The target is a DUF4200 domain-containing protein from the Vibrio harveyi group.

Target sequence: MKTKLILSALSLTLLGGCASTYIPQPAPESVAQNLVMLPMAARKCNMEPFVIANLDGAIEYSKSTWASEPERYTAMYNYLIKHAETFDFTPEYCKDVEIAAYKFIREADAHRQKVERNAQIQRENQRQLNQDLKDLNRDLQHMNRDNMQMYQNMQRNNRQCLTNSYTGITTCV

Starting minibinder sequence: SILSPEEVREIVEELREESGLPASAIAYAFQQRMFRAVLSEPGLSPEEQGELLLRMMRAQKEIVEELEEQ

Predicted structure:
């Protein structure tokens, strides 16, 4: 695939992650690679244990967020780590691995923060909607009470009784 | 399926041209290219996918060593 097409696909994937209804999406190609190759390579390159721990966290987050076959990626990793001694982890390769690991950690953390912020906004929108519905219901109850009182007055029966639908209490004026 | 030695060499040369790096410095980029190919191949078990990746990385190392001896 030519590099121009890769940029287009990445943009579409990012837009899909902001929906209010969460549906797991297929992992971008780069994420799938990171789920398998980075954890093996980071260990073989003897990266700092703290960095490896953060990388593992980013991988678990990404599996729960995007992966349609997380068990497959785990099985590939397990195979690679067992057989990786046959590959030469040069200083040049390990430098690229370190850069990729930090990038992936930052990207996963940024996505998690975006999702948490969107969830907070959604909760606030739901609270506002609930309040608006309560206010509307109160206004409708007041209007219904006023209309009933006017109708009963017109019929020369001034005894007006309303039953509160929430409490079941009947109040006569 | 499995890339031939000629196909591996072609990819190595493409990556050298695209990156401007010597053959000895492109192993990570080669790995990325091979991972895309392996995941797109239907009918492979995870273990088969892992073995294919390792074989292609070994083939890339051999080609780099050959090129550096020239």
């Amino acid at each position: 695939m030519k590099t121009k097409l890769i940029l287009s696909a990445l943009s579409l994937t990012l837009l899909g992650g902001c929906a209010s209804t969460y549906i797991p999406q297929p992992a971008p190609e780069s994420v799938a690679q990171n789920l398998v190759m980075l954890p093996m390579a980071a260990r073989k390159c003897n990266m700092e244990p703290f960095v490896i721990a953060n990388l593992d966290g980013a991988i678990e987050y990404s599996k729960s967020t995007w992966a349609s076959e997380p068990e497959r990626y785990t099985a590939m990793y397990n195979y690679l780590i067992k057989h990786a001694e046959t590959f030469d982890f040069t200083p040049e390769y390990c430098k690229d691995v370190e850069i990729a690991a930090y990038k992936f950690i930052r990207e996963a953390d940024a996505h998690r923060q975006k999702v948490e912020r969107n969830a907070q906004i959604q909760r606030e929108n739901q609270r506002q909607l609930n309040q608006d519905l309560k206010d509307l219901n109160r206004d409708l109850q007041h209007m219904n009470r006023d209309n009933m009182q006017m109708y009963q007055n017109m019929q020369r029966n001034n005894r007006q009784c309303l039953t509160n639908s929430y409490t079941g209490i009947t109040t006569c004026v | 399926s499995i890339l031939s030695p000629e196909e591996v060499r072609e990819i190595v040369e493409e990556l050298r041209e695209e990156s401007g790096l010597p053959a000895s410095a492109i192993a990570y980029a080669f790995q990325q290219r091979m991972f895309r190919a392996v995941l797109s191949e239907p009918g492979l078990s995870p273990e088969e996918q892992g073995e294919l990746l390792l074989r292609m990385m070994r083939a890339q190392k051999e080609i780099v060593e050959e090129l550096e001896e020239q």

All structures and binding outcomes described here are computed predictions rather than measurements.

The first step applies R36Y/E51H to the starting binder, our initial reference, and the modelled interaction gets much weaker. R36, on the binder's second helix, forms a salt bridge with target E29, while E51, on the third, hydrogen-bonds to and packs against target Y79. The variant cannot be placed with confidence, so its contacts are unknown. Tyrosine cannot supply the positive charge for that salt bridge, but either mutation could be responsible.

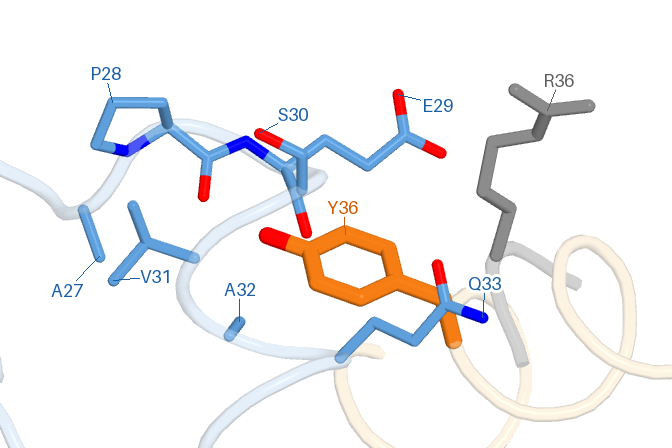
R36Y near target E29, with the variant laid onto the earlier pose; in the close-ups, old side chains are gray, new ones orange and target residues blue. Throughout, dashed lines are the polar contacts of just the one model drawn; only those that persist from model to model count as bonds in the text.

With F35Y/E51D/R58H, the binder is predicted to bind far more weakly, and no reliable pose emerges. Binder F35 normally sits among target A32, Q33, V36, M37 and M76, a mostly nonpolar patch where an added hydroxyl might lack a partner. Aspartate also shortens the reach toward target Y79, and histidine replaces an arginine that hydrogen-bonds to target T86. This step cannot separate those effects.

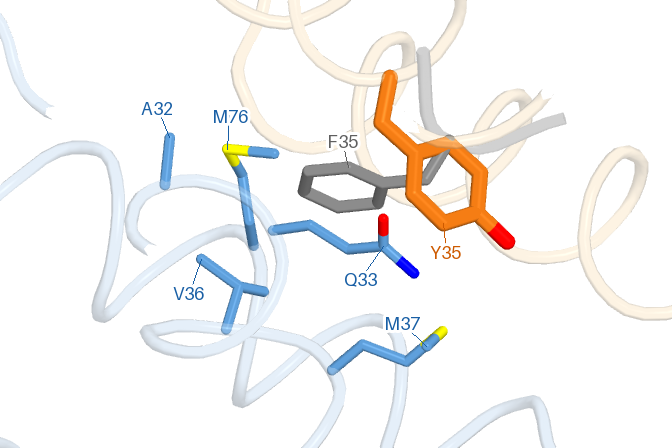
F35Y with target A32, Q33, V36, M37 and M76.

Y28L, on the second helix, leaves predicted binding essentially unchanged. The tyrosine lies against target Y93, D96, V97 and A100, whereas leucine keeps only D96. The broad aromatic contact therefore seems dispensable, though the reference stays as it is.

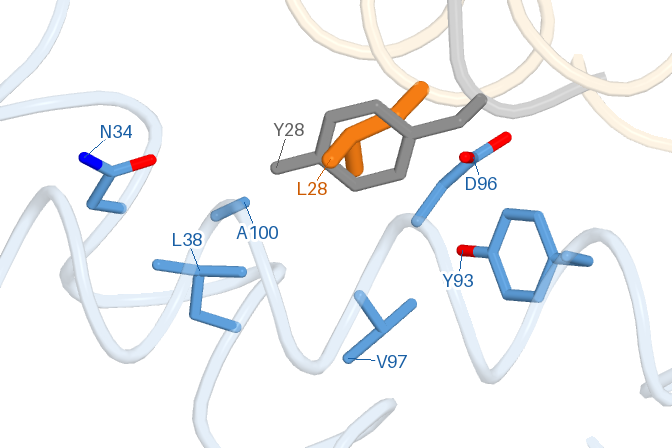
Y28L with target Y93, D96, V97 and A100.

Next comes Y28F/Q49K/G50A, whose predicted effect is strongly negative. Without a trustworthy pose, we can only consider what is disturbed. Binder Y28 loses its hydroxyl, and G50, which just grazes target Y79 and L80, gains a methyl group. Q49 hydrogen-bonds to target R72 and rests on M76, so a lysine there would put like charges close together, one plausible cause among several.

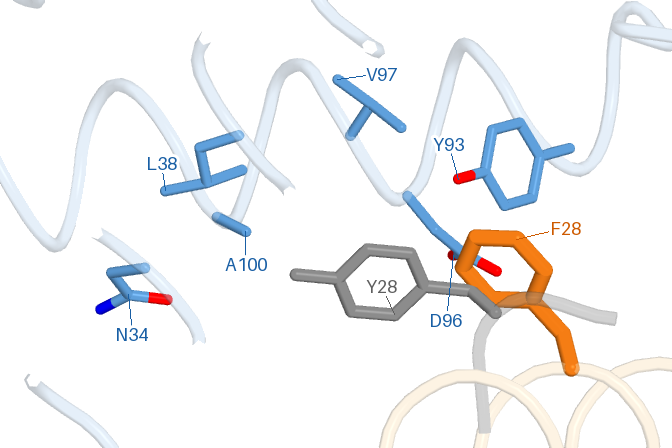
Y28F near target Y93, D96, V97 and A100, overlaid on the earlier pose.

G50M alone makes the modelled interaction much weaker and again leaves the binder's position uncertain. The glycine's faint contact with target Y79 and L80 might look like room to fill. More likely, having no side chain lets the third helix lie close to the target, a reading that also fits the preceding alanine variant.

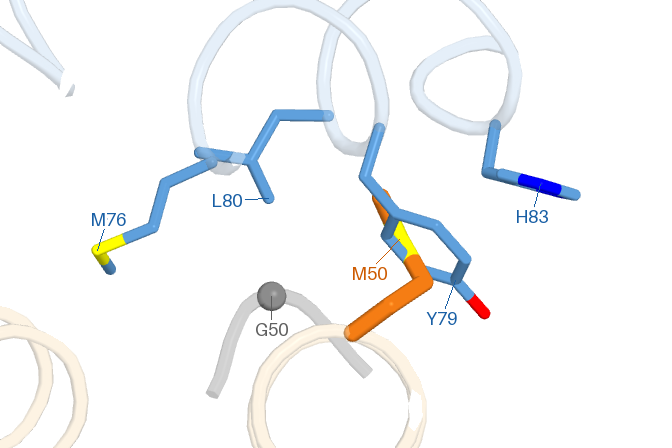
G50M beside target M76, Y79, L80 and H83, superimposed on the earlier pose.

The pair Y28F/Q31M is predicted to bind much more weakly. Phenylalanine keeps target Y93 and A100 but gives up D96 and V97. At binder position 31, methionine still touches target M37 but loses the glutamine's packing and hydrogen bond with Y93, and new contact between binder L39 and target Y73 does not compensate. Since position 28 tolerates leucine, I suspect the lost hydrogen bond, although neither mutation is tested alone.

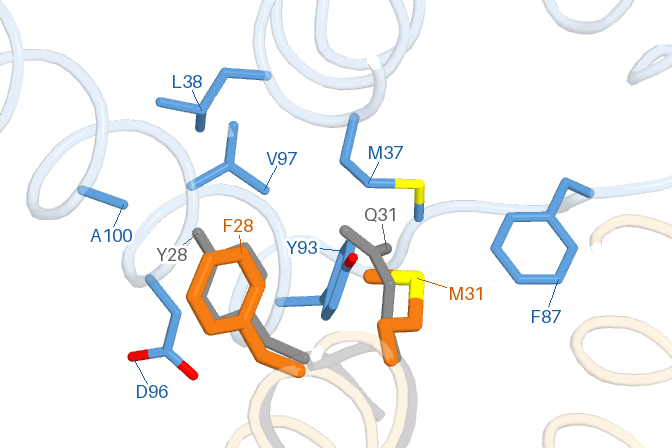
Y28F/Q31M with target M37, Y93, D96, V97 and A100.

For L39A/S45K/L54K, the predicted effect is strongly negative, with no dependable pose. Binder L39 lightly touches target A32, Y73 and M76, loop residue S45 brushes target R72, and L54 nestles against target Y79, L80 and H83. The mutations trim a hydrophobic side chain, bring a positive charge near an arginine and put another into a packed site. Any of these could be costly.

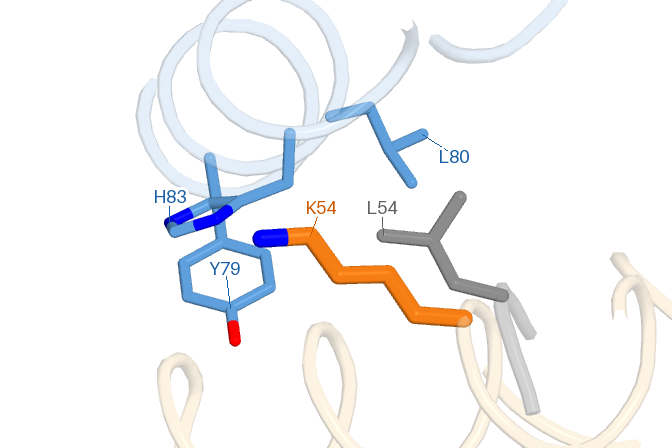
L54K against target Y79, L80 and H83, shown on the earlier pose.

E47F/L54M/R58K changes the third helix, and the modelled interaction becomes far weaker. In the reference, these positions meet target Y79, the Y79/L80/H83 patch and T86, respectively. Methionine preserves hydrophobicity and lysine preserves charge, making phenylalanine the sharpest chemical change, but no convincing complex forms to show which matters.

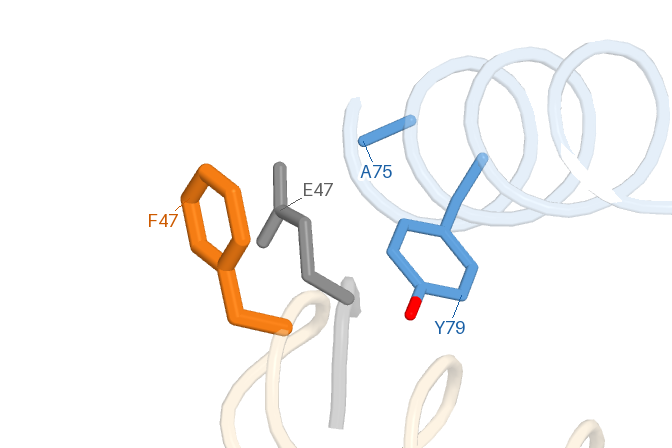
E47F near target A75 and Y79, laid onto the earlier pose.

R58H by itself has a neutral predicted effect. Histidine retains the hydrogen bond to target T86 and adds packing against T86 and F87. Elsewhere, binder Q32 gains a backbone hydrogen bond with target Q33, and binder K61 reaches target F87. These additions bring no clear benefit, so the reference is unchanged, but R58H alone evidently does not account for the result of F35Y/E51D/R58H.

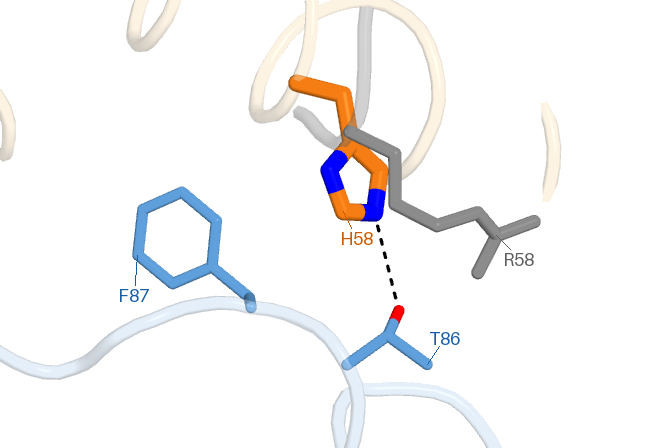
R58H with target T86 and F87.

After E47Q, the binder is predicted to bind far more weakly and has no well-defined pose. Glutamine is nearly the same size as glutamate, so the original packing on target Y79 does not explain the loss. The negative charge may matter, either to the target or to the start of the binder's third helix, where acidic residues are often stabilizing.

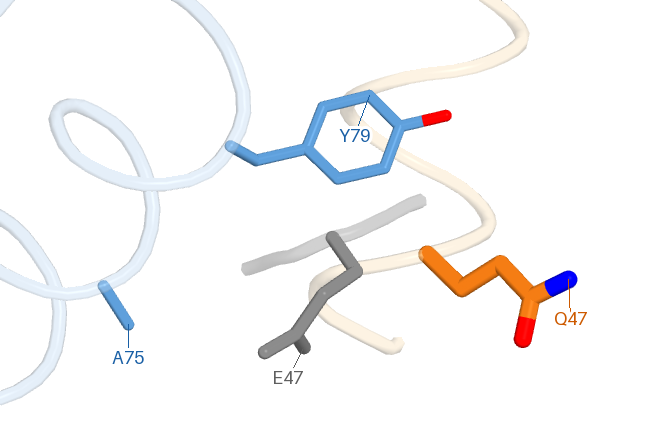
E47Q near target A75 and Y79, overlaid on the earlier pose.

E47Y also has a strongly negative predicted effect. A ring might in principle stack on target Y79, but the variant finds no reliable placement. Glutamine, tyrosine and the earlier phenylalanine all remove the carboxylate, which suggests that charge counts for more than size here.

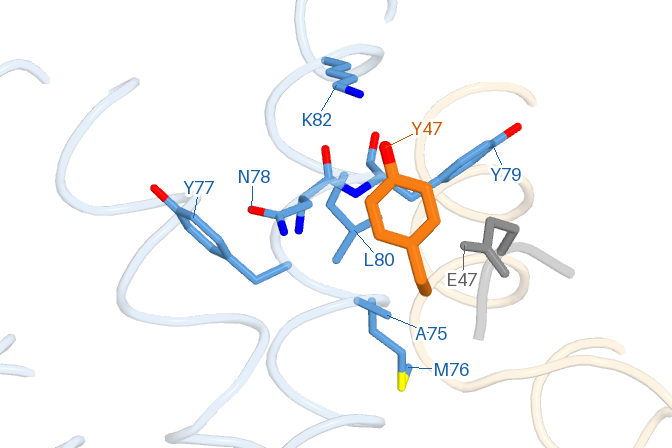
E47Y among target A75, M76, Y79 and K82, superimposed on the earlier pose.

With A27N/Q31N, on the second helix, the modelled interaction gets stronger. N31 keeps the packing on target M37 and the hydrogen bond to Y93, though it no longer packs on that tyrosine. N27 skims target Y93 and D96, where alanine only skimmed Y93. Binder Y28 also gains packing on target M37 and L38 and a hydrogen bond to the L38 backbone. The shorter amide may let the helix settle differently, but the credit belongs to the pair, which is carried into the new reference.

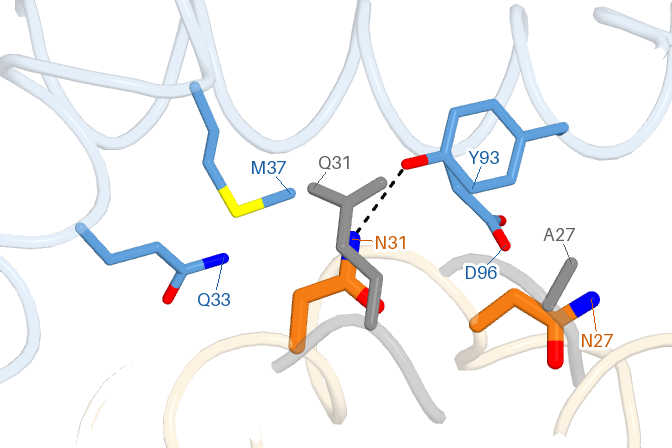
A27N/Q31N with target Q33, M37, Y93 and D96.

Adding K61R on the third helix has a positive predicted effect. In the current reference, the lysine forms a salt bridge with target D88. Arginine instead packs on target F87 and hydrogen-bonds to the D88 backbone, a combination that plausibly suits its flat guanidinium group. Binder N27 now packs on and hydrogen-bonds to target D96, while Y28 loses its recent contacts with target M37 and L38, so the benefit may not be purely local. K61R joins the reference.

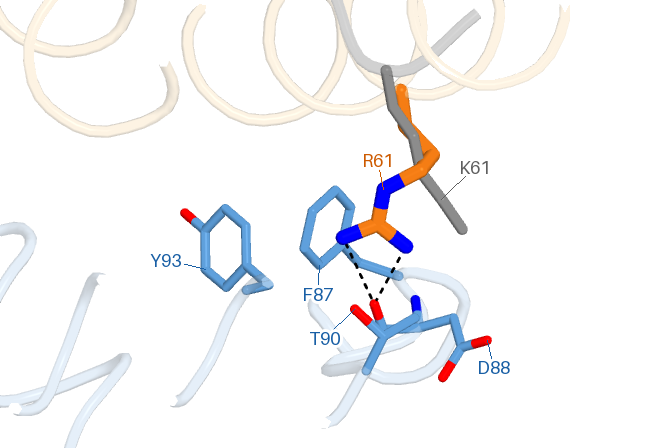
K61R with target F87, D88, T90 and Y93.

L44Y/Q49S/R61L is predicted to bind much more weakly. Binder position 44, in the loop, keeps its backbone hydrogen bond to target R72, and S49 preserves the hydrogen bond to R72 and the packing on M76. Leucine at 61, however, leaves target F87 and only grazes D88, with no side-chain donor for its backbone. That is the most visible loss, although contacts also shift around binder N31 and Q32, and the other mutations may contribute.

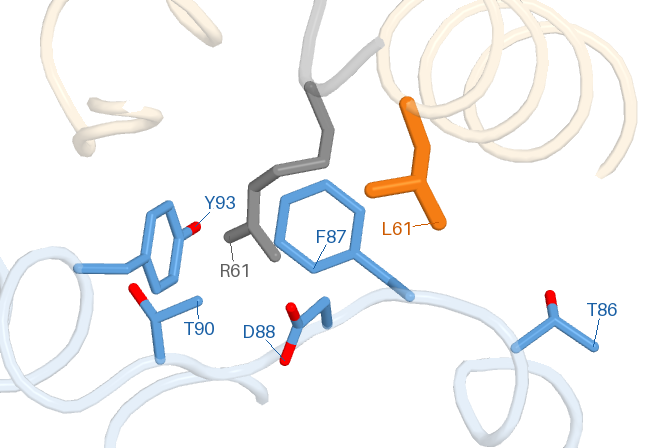
R61L with target T86, F87 and D88.

The combination I26L/Y28L/R58H is predicted to bind more tightly and becomes the reference. Binder position 26 goes from brushing target D96 to having no stable contact. Y28, which by now rests on target Q33 and A100 and hydrogen-bonds to N34, gives way to a leucine against D96 and A100. H58 again keeps the hydrogen bond to target T86 while packing on T86 and F87. Binder N31 gains packing on target M37, whereas N27 stops packing on target D96, E47 comes off target Y79, and Q32 loses its backbone hydrogen bond with target Q33. Y28L and R58H were each neutral in the starting binder, so the gain could reflect their combination, the changed background or I26L.

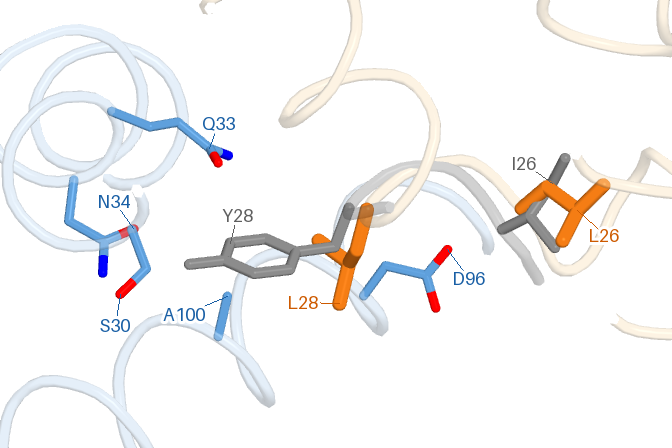
I26L/Y28L with target Q33, N34, D96 and A100.

With M34L/E51L/H58L, the modelled interaction gets far weaker and the pose becomes uncertain. In the reference, binder M34 lies against target M37, E51 against Y79, and H58 against T86 and F87. Leucine cannot make the hydrogen bond to T86 that arginine and histidine share, and it also removes the charge at 51, so no single cause can be assigned.

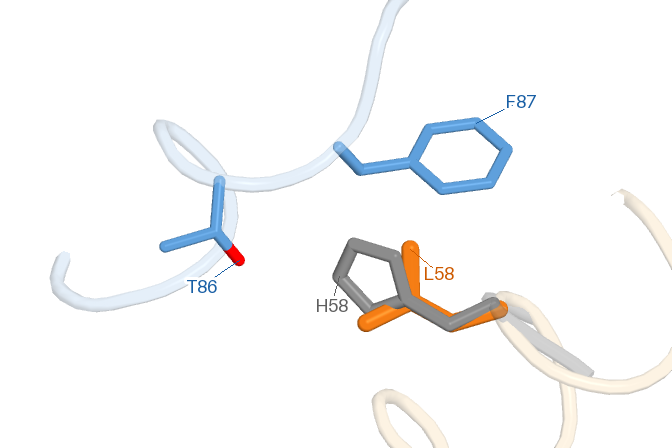
H58L beside target T86 and F87, laid onto the earlier pose.

The best design overall carries I26L/A27N/Y28L/Q31N/R58H/K61R. It has a confidently modelled interface and is predicted to bind far more tightly than the starting binder.

Final sequence: SILSPEEVREIVEELREESGLPASALNLAFNQRMFRAVLSEPGLSPEEQGELLLRMMHAQREIVEELEEQ

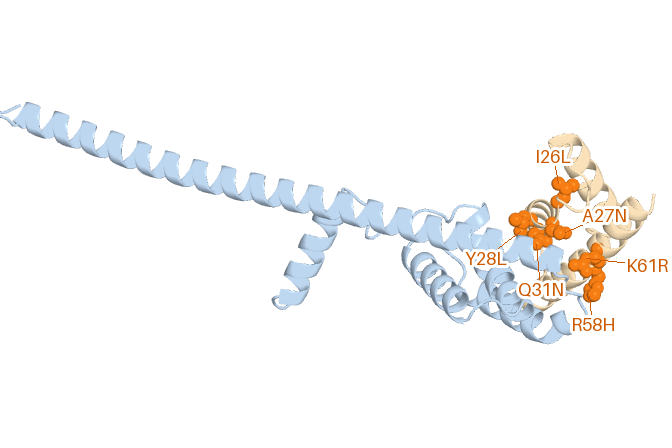
The whole final complex, with the target pale blue, the binder pale orange and side chains that differ from the start as orange spheres.

For this target, the predictions favor a hydrophobic center with polar contacts around it. In the best design, binder F35 covers target A32, Q33, V36, M37 and M76, supported by M34, L39, L53, L54 and M57 along the target's M37, M76, L80, H83, A84 and F87. Binder R36 pairs with target E29, and the L44 backbone and Q49 hold target R72. These residues are retained throughout, though none is tested alone.

Near target Y93 and D96, the predictions favor small hydrogen-bonding amides at binder positions 27 and 31, with leucine sufficient at 28. Along the target's T86 to D88 segment, they favor a side chain at 58 that can hydrogen-bond, such as histidine, and arginine at 61. The clearest things to avoid are replacing the glutamate at 47 and adding bulk at G50. Combined mutations also argue, less directly, against changing E51, placing lysine near target R72 or at binder position 54, and using purely nonpolar side chains at 31, 58 or 61.